The surface this nanobody covered on bacterial peptide deformylase ran from an acidic helix, across loops rich in glycine and proline, to a patch where an arginine lay among aromatic and other nonpolar side chains.

Here is the target: MAILAISKLGNPILRQKAVPLTPAEIKKASFQQLIDDMFETMYDEPGIGLAAPQVGRSQQLVVMDCPGEGGFPKTVLINPTIQFYGPEQVEGWEGCLSVDGLRGKVTRPSTVRVTGLDRNAKPFDFEASGLYAVCIQHELDHLIGKLFIDRMTDFSTLTQMDEFQKYWQKEPASVI

And here is the starting binder: EVQLVESGGGLVQAGGSLRLSCVASGIIVKKHVMAWYRQPPGNERDWVATILREFGYYADSVKGRFTVSRDNAKNTLYLQMNSLEPEDTATYYCWDRKNRIWGQGTLVTVSS

The two are predicted to dock like this:
Amino acid sequence: MAILAISKLGNPILRQKAVPLTPAEIKKASFQQLIDDMFETMYDEPGIGLAAPQVGRSQQLVVMDCPGEGGFPKTVLINPTIQFYGPEQVEGWEGCLSVDGLRGKVTRPSTVRVTGLDRNAKPFDFEASGLYAVCIQHELDHLIGKLFIDRMTDFSTLTQMDEFQKYWQKEPASVI
Amino acid sequence: EVQLVESGGGLVQAGGSLRLSCVASGIIVKKHVMAWYRQPPGNERDWVATILREFGYYADSVKGRFTVSRDNAKNTLYLQMNSLEPEDTATYYCWDRKNRIWGQGTLVTVSS
Repeated sequence: MAILAISKLGNPILRQKAVPLTPAEIKKASFQQLIDDMFETMYDEPGIGLAAPQVGRSQQLVVMDCPGEGGFPKTVLINPTIQFYGPEQVEGWEGCLSVDGLRGKVTRPSTVRVTGLDRNAKPFDFEASGLYAVCIQHELDHLIGKLFIDRMTDFSTLTQMDEFQKYWQKEPASVI
Repeated sequence: EVQLVESGGGLVQAGGSLRLSCVASGIIVKKHVMAWYRQPPGNERDWVATILREFGYYADSVKGRFTVSRDNAKNTLYLQMNSLEPEDTATYYCWDRKNRIWGQGTLVTVSS
């Protein structure tokens, strides 16, 4: 398993629309290795989500893993689509491995229904809420060339991590 | 070899405080997502808290009373437990997401 380089803000790949996968492409050993390498990379940073454009691959692949009742299970999303956004909103602090050293407040729907393929190319269809829903939206944005800074509405909350730790760390967090 | 060793458990009266420690070897704590779980007598393990970089996440039953933190110089994860209740009685475990490894646990008993 390998640690992959993270594409940083300004790399054009982060602004591209990612390409969907066929079941045959998903089943290739090289793609399965990419999934494992992305998990290993996410664990090493660390983060709770990672999208393939962030590791230099313009493909519709997301990996996620956050322990605990307030988190979500180890998840692989391939060709994901949000079918429904719930009416309730939640605000939280977000960070991103590709937007290094910055944090910001983002408001997002707190519930989504998402469909796609798992790592075995089997269809899934489920509803997520809370941190799971926020993280799904954050990662799927990468697949359409969007970053959390594009979703911010109050740029006065854009904060360097050292200042975040001094003044804002005790506020509820959402994603990194 | 990755090892996690919890300490700091003991007997405390309701309303009291304890700080649990989890000393890690074979990993660098700040580079990992780590969590605290607890297993009440005769029950399954329940999630308590998770630390991701500067973010702490908490079960509803402990919000406002417990704080997860770490000391990078000592490579140690902490759980500060305040306003303890008899329902907090459990064996507390630290856990490392990357390696899926548990510590051996430390017993906390809260008397009424």

Every structure and outcome you will meet was computed, and no affinity was measured. I number residues sequentially along each chain, without an antibody numbering scheme. Each mutant was made from the best design so far, the current lead, and judged against it.

Once L52F was made in the binder's CDR2, the predicted interaction with the target was undermined. The leucine had rested against target P46, G47, I48 and I176, and with phenylalanine the binder could no longer be placed reliably. The ring was probably too bulky for the space beside that loop.

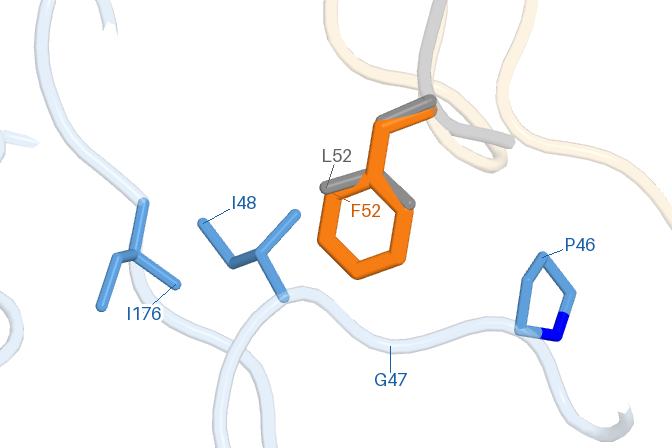
L52F is shown with target P46, G47, I48 and I176, with the old side chain in gray, the new one in orange and the target's residues in blue. Throughout, dashed lines are the polar contacts of just the one model drawn; the description keeps to bonds found in a majority of the models.

The next mutant carried R97A in CDR3, and the computed verdict was destabilizing for binding. The arginine had lain against target Y43 and hydrogen-bonded to the backbone of G47 and D65. Alanine has neither the reach nor the side-chain donors for this, which may be why no dependable pose emerged.

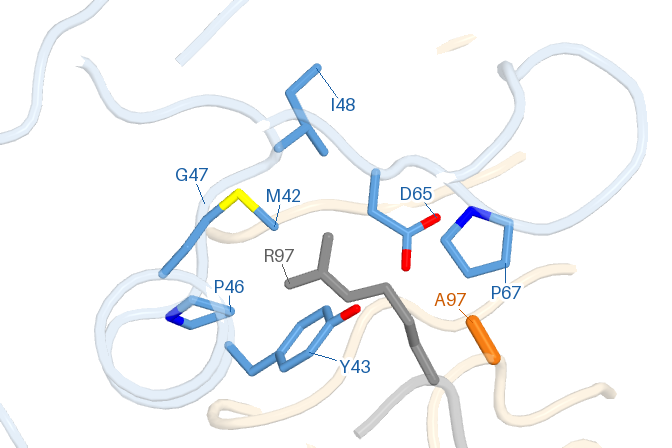
R97A is shown among target residues including Y43, G47 and D65.

Then came G56L in CDR2 together with K98R in CDR3, and predicted binding improved greatly. The glycine had made no lasting contact, whereas leucine settled against target Q169. The new arginine kept the lysine's salt bridges to target E40 and D44 and its contact with Y43, and added packing against D44. Both replacements plausibly made the fit closer, though this mutant could not divide the credit. Both went forward in the current lead.

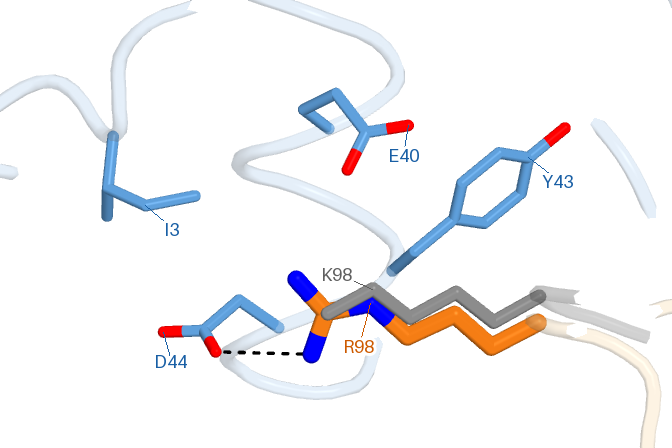
K98R is shown with target I3, E40, Y43 and D44.

For R100Y, in CDR3, the predicted call was reduced binding. The arginine had formed a hydrogen bond with target Y43 and a salt bridge with D65, while tyrosine only grazed them. A neutral ring cannot supply the charge that complements an aspartate, a likely reason for the loss.

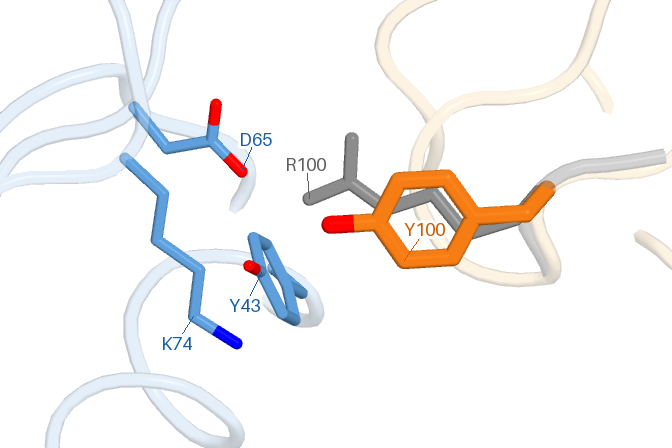
R100Y is shown with target Y43, D65 and K74.

Once R53Y and Y57N were made in CDR2, the modelled interaction was severely undermined. At binder position 53, tyrosine still touched target P46 and bonded to the backbone of E45, but the salt bridge to E45 and the hydrogen bond to the P46 backbone were gone. At position 57, packing against target L131 and A173 gave way to contact and a hydrogen bond with the backbone of G70. Nearby, binder F55 parted from target F164, and binder L56 from target Q169. Lost charge pairing, lost packing or both could have been responsible.

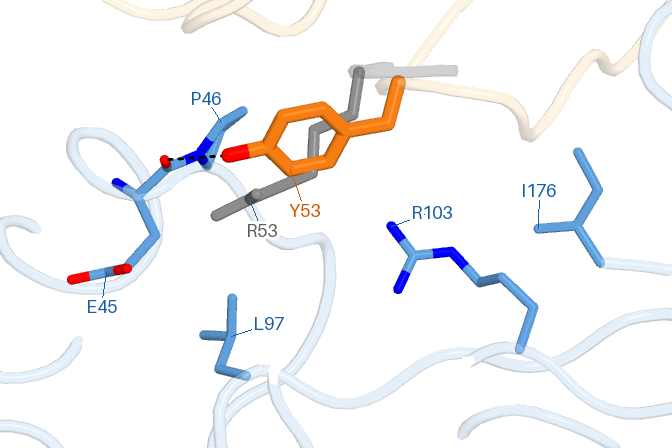
R53Y is shown among target residues including E45, P46 and R103.

Another CDR2 mutant carried F55N, and the computed verdict was strongly destabilizing for binding. The phenylalanine had nestled among target W93, E94, R103, F164, A173, V175 and I176. Asparagine stayed against V175 and hydrogen-bonded to R103 and the backbone of I176. Those bonds were apparently poor compensation for a ring that covered so much nonpolar surface.

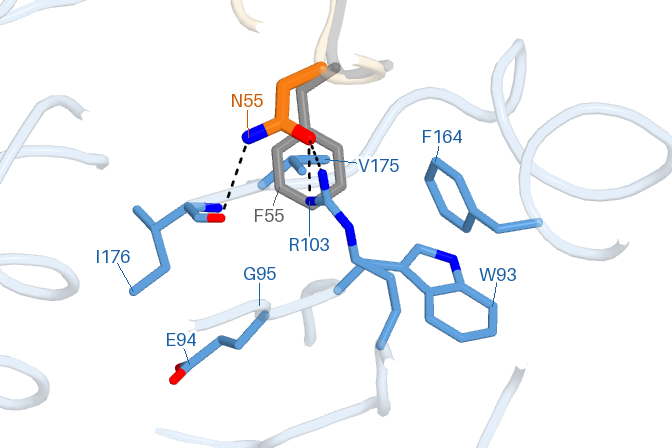
F55N is shown among target residues including W93, R103, F164, V175 and I176.

Next door in CDR2, it was the turn of E54D: predicted binding improved. Aspartate kept the salt bridge to target R103, the packing against M161 and F164, and the hydrogen bond from its own backbone to Q169, giving up only the contact with Q165. The contacts did not explain the gain, although a shorter side chain may sacrifice less freedom in forming the same bridge. E54D joined the current lead.

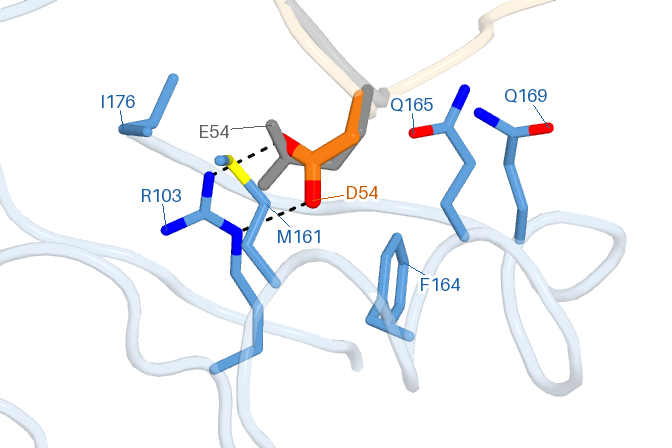
E54D is shown among target residues including R103, M161, F164, Q165 and Q169.

For D54T in CDR2 with R97D in CDR3, the predicted call was sharply reduced binding. There was no trustworthy pose to inspect, so we can only reason from the old contacts. Threonine removed the charge that had paired with target R103, and aspartate put a short acid where arginine had reached the backbone of target G47 and D65. Repulsion from D65 was plausible, but either replacement could have done the damage.

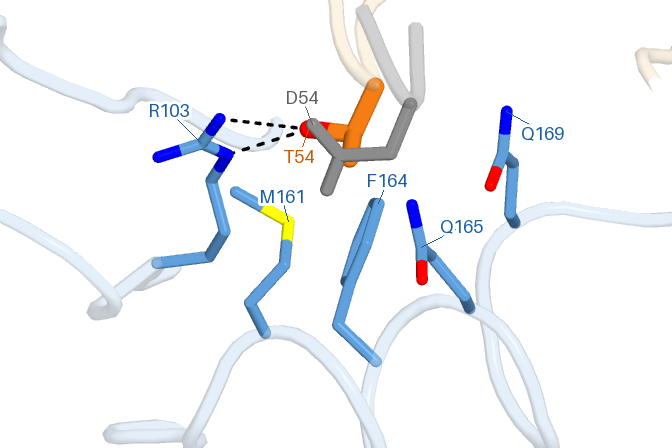
D54T is shown with target R103, M161, F164, Q165 and Q169.

Once R53G in CDR2 and R100K in CDR3 were made, the predicted interaction weakened. Neither new residue kept a steady hold on the target. Glycine gave up the salt bridge to target E45, the backbone bonds to E45 and P46, and the packing against P46 and I176. Lysine, though still positive, did not reproduce arginine's bonds to target Y43 and D65, perhaps because it lacks the broad, flat guanidinium group. The two costs could not be separated.

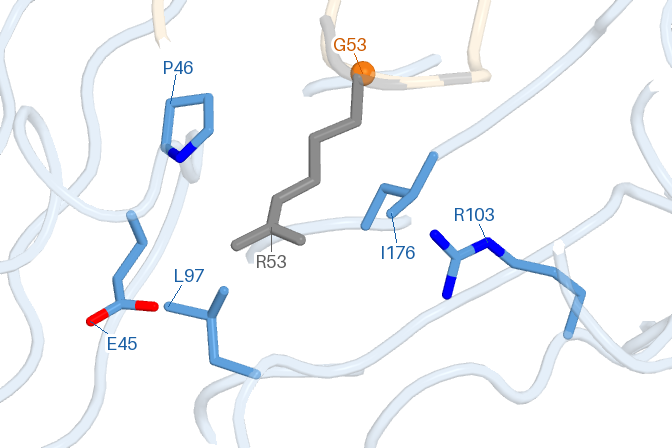
R53G is shown among target residues including E45, P46 and I176.

The next mutant carried L52A in CDR2, and the computed verdict was stabilizing for binding. In place of leucine's contacts with target P46, G47, I48 and I176, alanine merely brushed I48. However, binder T50 now met target P67, and binder D54 reached target Q165. Taken with the phenylalanine result, this suggested that less bulk here let the neighbours settle against the target. L52A was carried forward in the current lead.

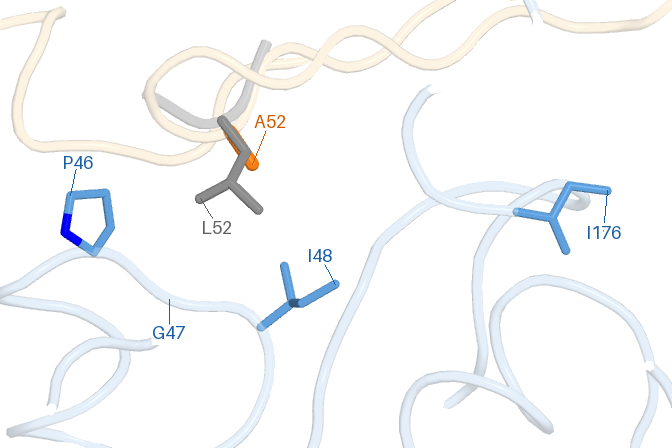
L52A is shown with target P46, G47, I48 and I176.

Then it was R97T, in CDR3, and predicted binding worsened. Threonine found a contact with target P67, but lost arginine's packing against Y43 and its bonds to the backbone of G47 and D65. Binder R53 also lost its bond to the backbone of target P46. Like alanine, threonine seemed too short to do the arginine's work.

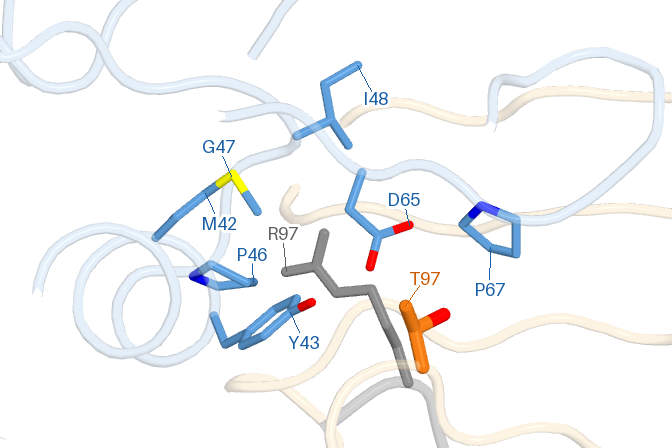
R97T is shown among target residues including Y43, G47, D65 and P67.

Over in CDR1, the predicted call for K31I was greatly reduced binding. Lysine and isoleucine alike only skimmed target Y43, D44 and P46, and binder Y57 even gained a hydrogen bond to the backbone of target S174. The contacts left the loss unexplained. One possibility is that lysine's charge was attracted to the acidic helix from a distance.

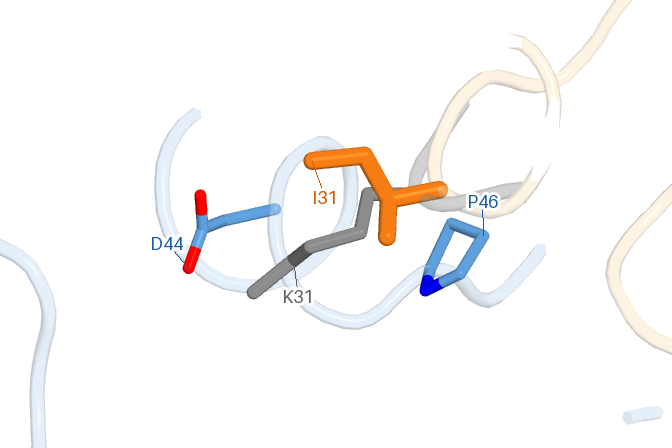
K31I is shown with target D44 and P46.

Once L56Q was made in CDR2, the modelled interaction was badly undermined. Leucine had sat against target Q169, whereas glutamine made only glancing contact with Q169 and A173. Binder T50 gained a bond to the backbone of target P67, while Y37, in the binder's framework, lost its bond to that of target G68. A polar amide appeared to be a poor substitute for leucine's nonpolar surface.

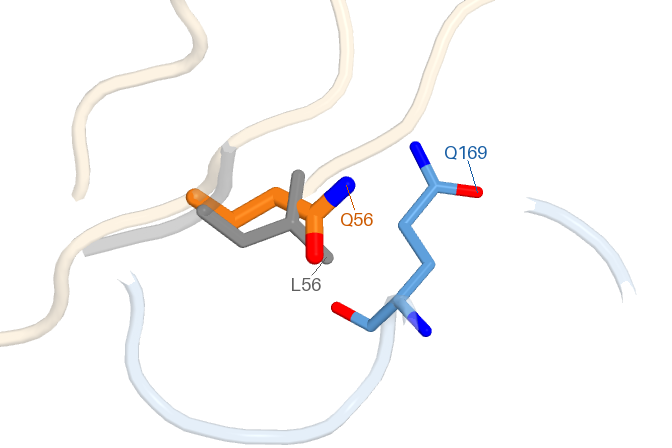
L56Q is shown with target Q169.

Another mutant carried K31Y in CDR1, and the computed verdict was strongly destabilizing for binding. Tyrosine, like lysine, hardly met target Y43, D44 and P46, and farther off, binder F55 lost contact with target V175. Again the local contacts said little. Two quite different neutral side chains had now fared poorly here, which supported the idea that the charge mattered.

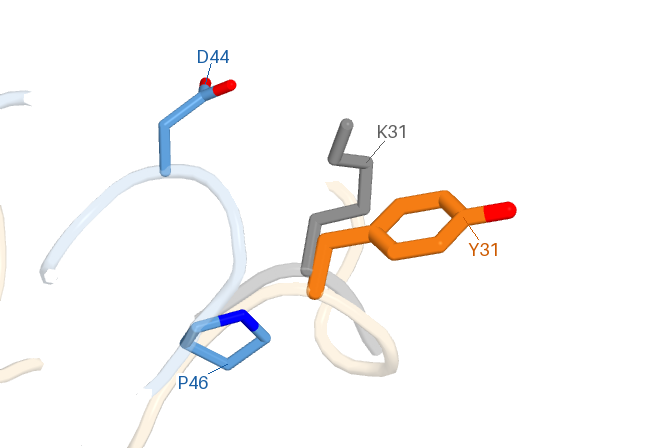
K31Y is shown with target D44 and P46.

Back in CDR2, it was the turn of L56R: predicted binding worsened. Arginine still leaned on target Q169. Binder F55 exchanged a contact with target G95 for one with S174, and binder Y57 bonded to the backbone of that same serine. Arginine's hydrocarbon stem may have partly stood in for leucine, which would explain a milder loss than with glutamine.

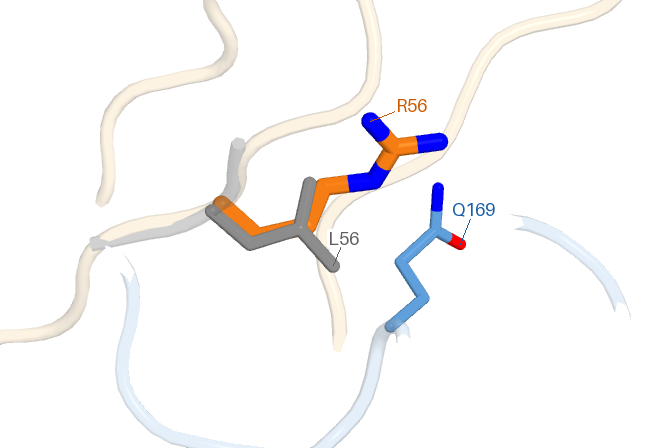
L56R is shown with target Q169.

For V33T in CDR1 with L56P in CDR2, the predicted call was much weaker binding. The valine had fitted against target P46 and P67, and the leucine against Q169, but the mutant could not be positioned with confidence. Threonine brought a hydroxyl to a site flanked by nonpolar proline rings, and the new proline may have distorted CDR2. Either could have accounted for the result.

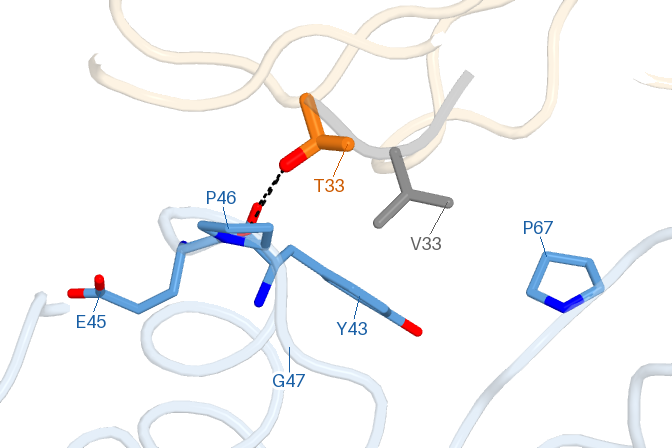
V33T is shown among target residues including P46 and P67.

Once A52L and F55D were made in CDR2, the predicted interaction was heavily undermined, and no reliable arrangement of the complex emerged. The first replacement restored the less favorable leucine beside target I48. The second put a small acid where the ring had touched target W93, E94, G95, R103, F164 and V175. Burying a carboxylate is costly, and the earlier single replacements suggested that both changes contributed.

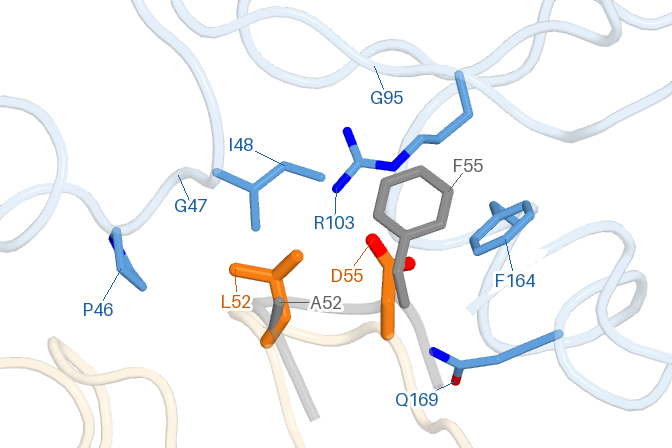
F55D and A52L are shown among target residues including P46, I48, G95, R103 and F164.

The mutant carrying L56N in CDR2 was computed to be strongly destabilizing for binding. Asparagine lost leucine's contact with target Q169 and found no stable partner. Some contacts formed elsewhere, but binder Y37 and R53 lost their bonds to the backbone of target G68 and E45, respectively, and binder D54 came away from target F164. As with glutamine, losing the nonpolar packing seemed to unsettle more than one position.

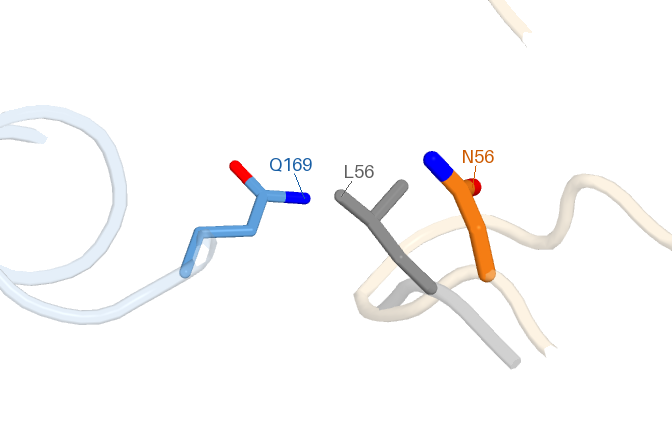
L56N is shown with target Q169.

The best design overall therefore carried L52A, E54D, G56L and K98R. It was predicted to bind far better than the starting nanobody, and its interface was modelled with confidence.

Here is its sequence: EVQLVESGGGLVQAGGSLRLSCVASGIIVKKHVMAWYRQPPGNERDWVATIARDFLYYADSVKGRFTVSRDNAKNTLYLQMNSLEPEDTATYYCWDRRNRIWGQGTLVTVSS

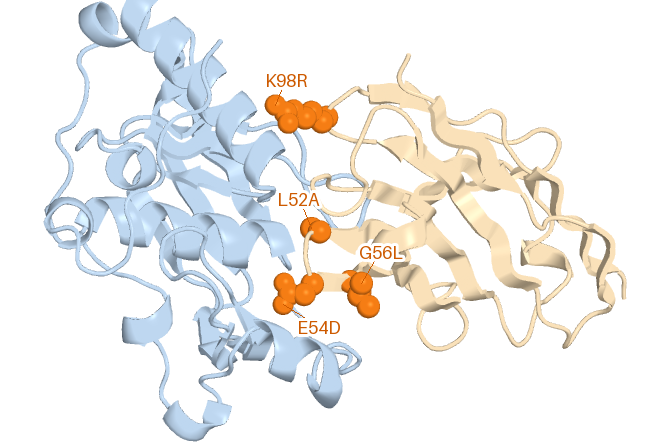
The whole final complex is shown with the target in pale blue, the binder in pale orange and the side chains that differ from the start as orange spheres.

So what did this target want from a binder? On its acidic side, the predictions favored long, positive side chains: binder R53 at target E45, binder R98 at target E40 and D44, and binder R100 at target Y43 and D65, with binder R97 reaching the backbone of target G47 and D65. They also favored keeping the binder's K31, however little it touched.

Around target W93, R103 and F164, the predictions favored an aromatic ring at binder position 55 and a short acid at 54. Leucine suited position 56, against target Q169, and a small alanine suited position 52, beside target I48. Binder V33, W47 and W95 covered the target's glycine- and proline-rich loops, and binder Y57 covered target L131, although none of these was tested alone.

The predictions argued against adding bulk at binder position 52, putting polar side chains at 55 or 56, and removing the positive residues that faced the target's acidic surface.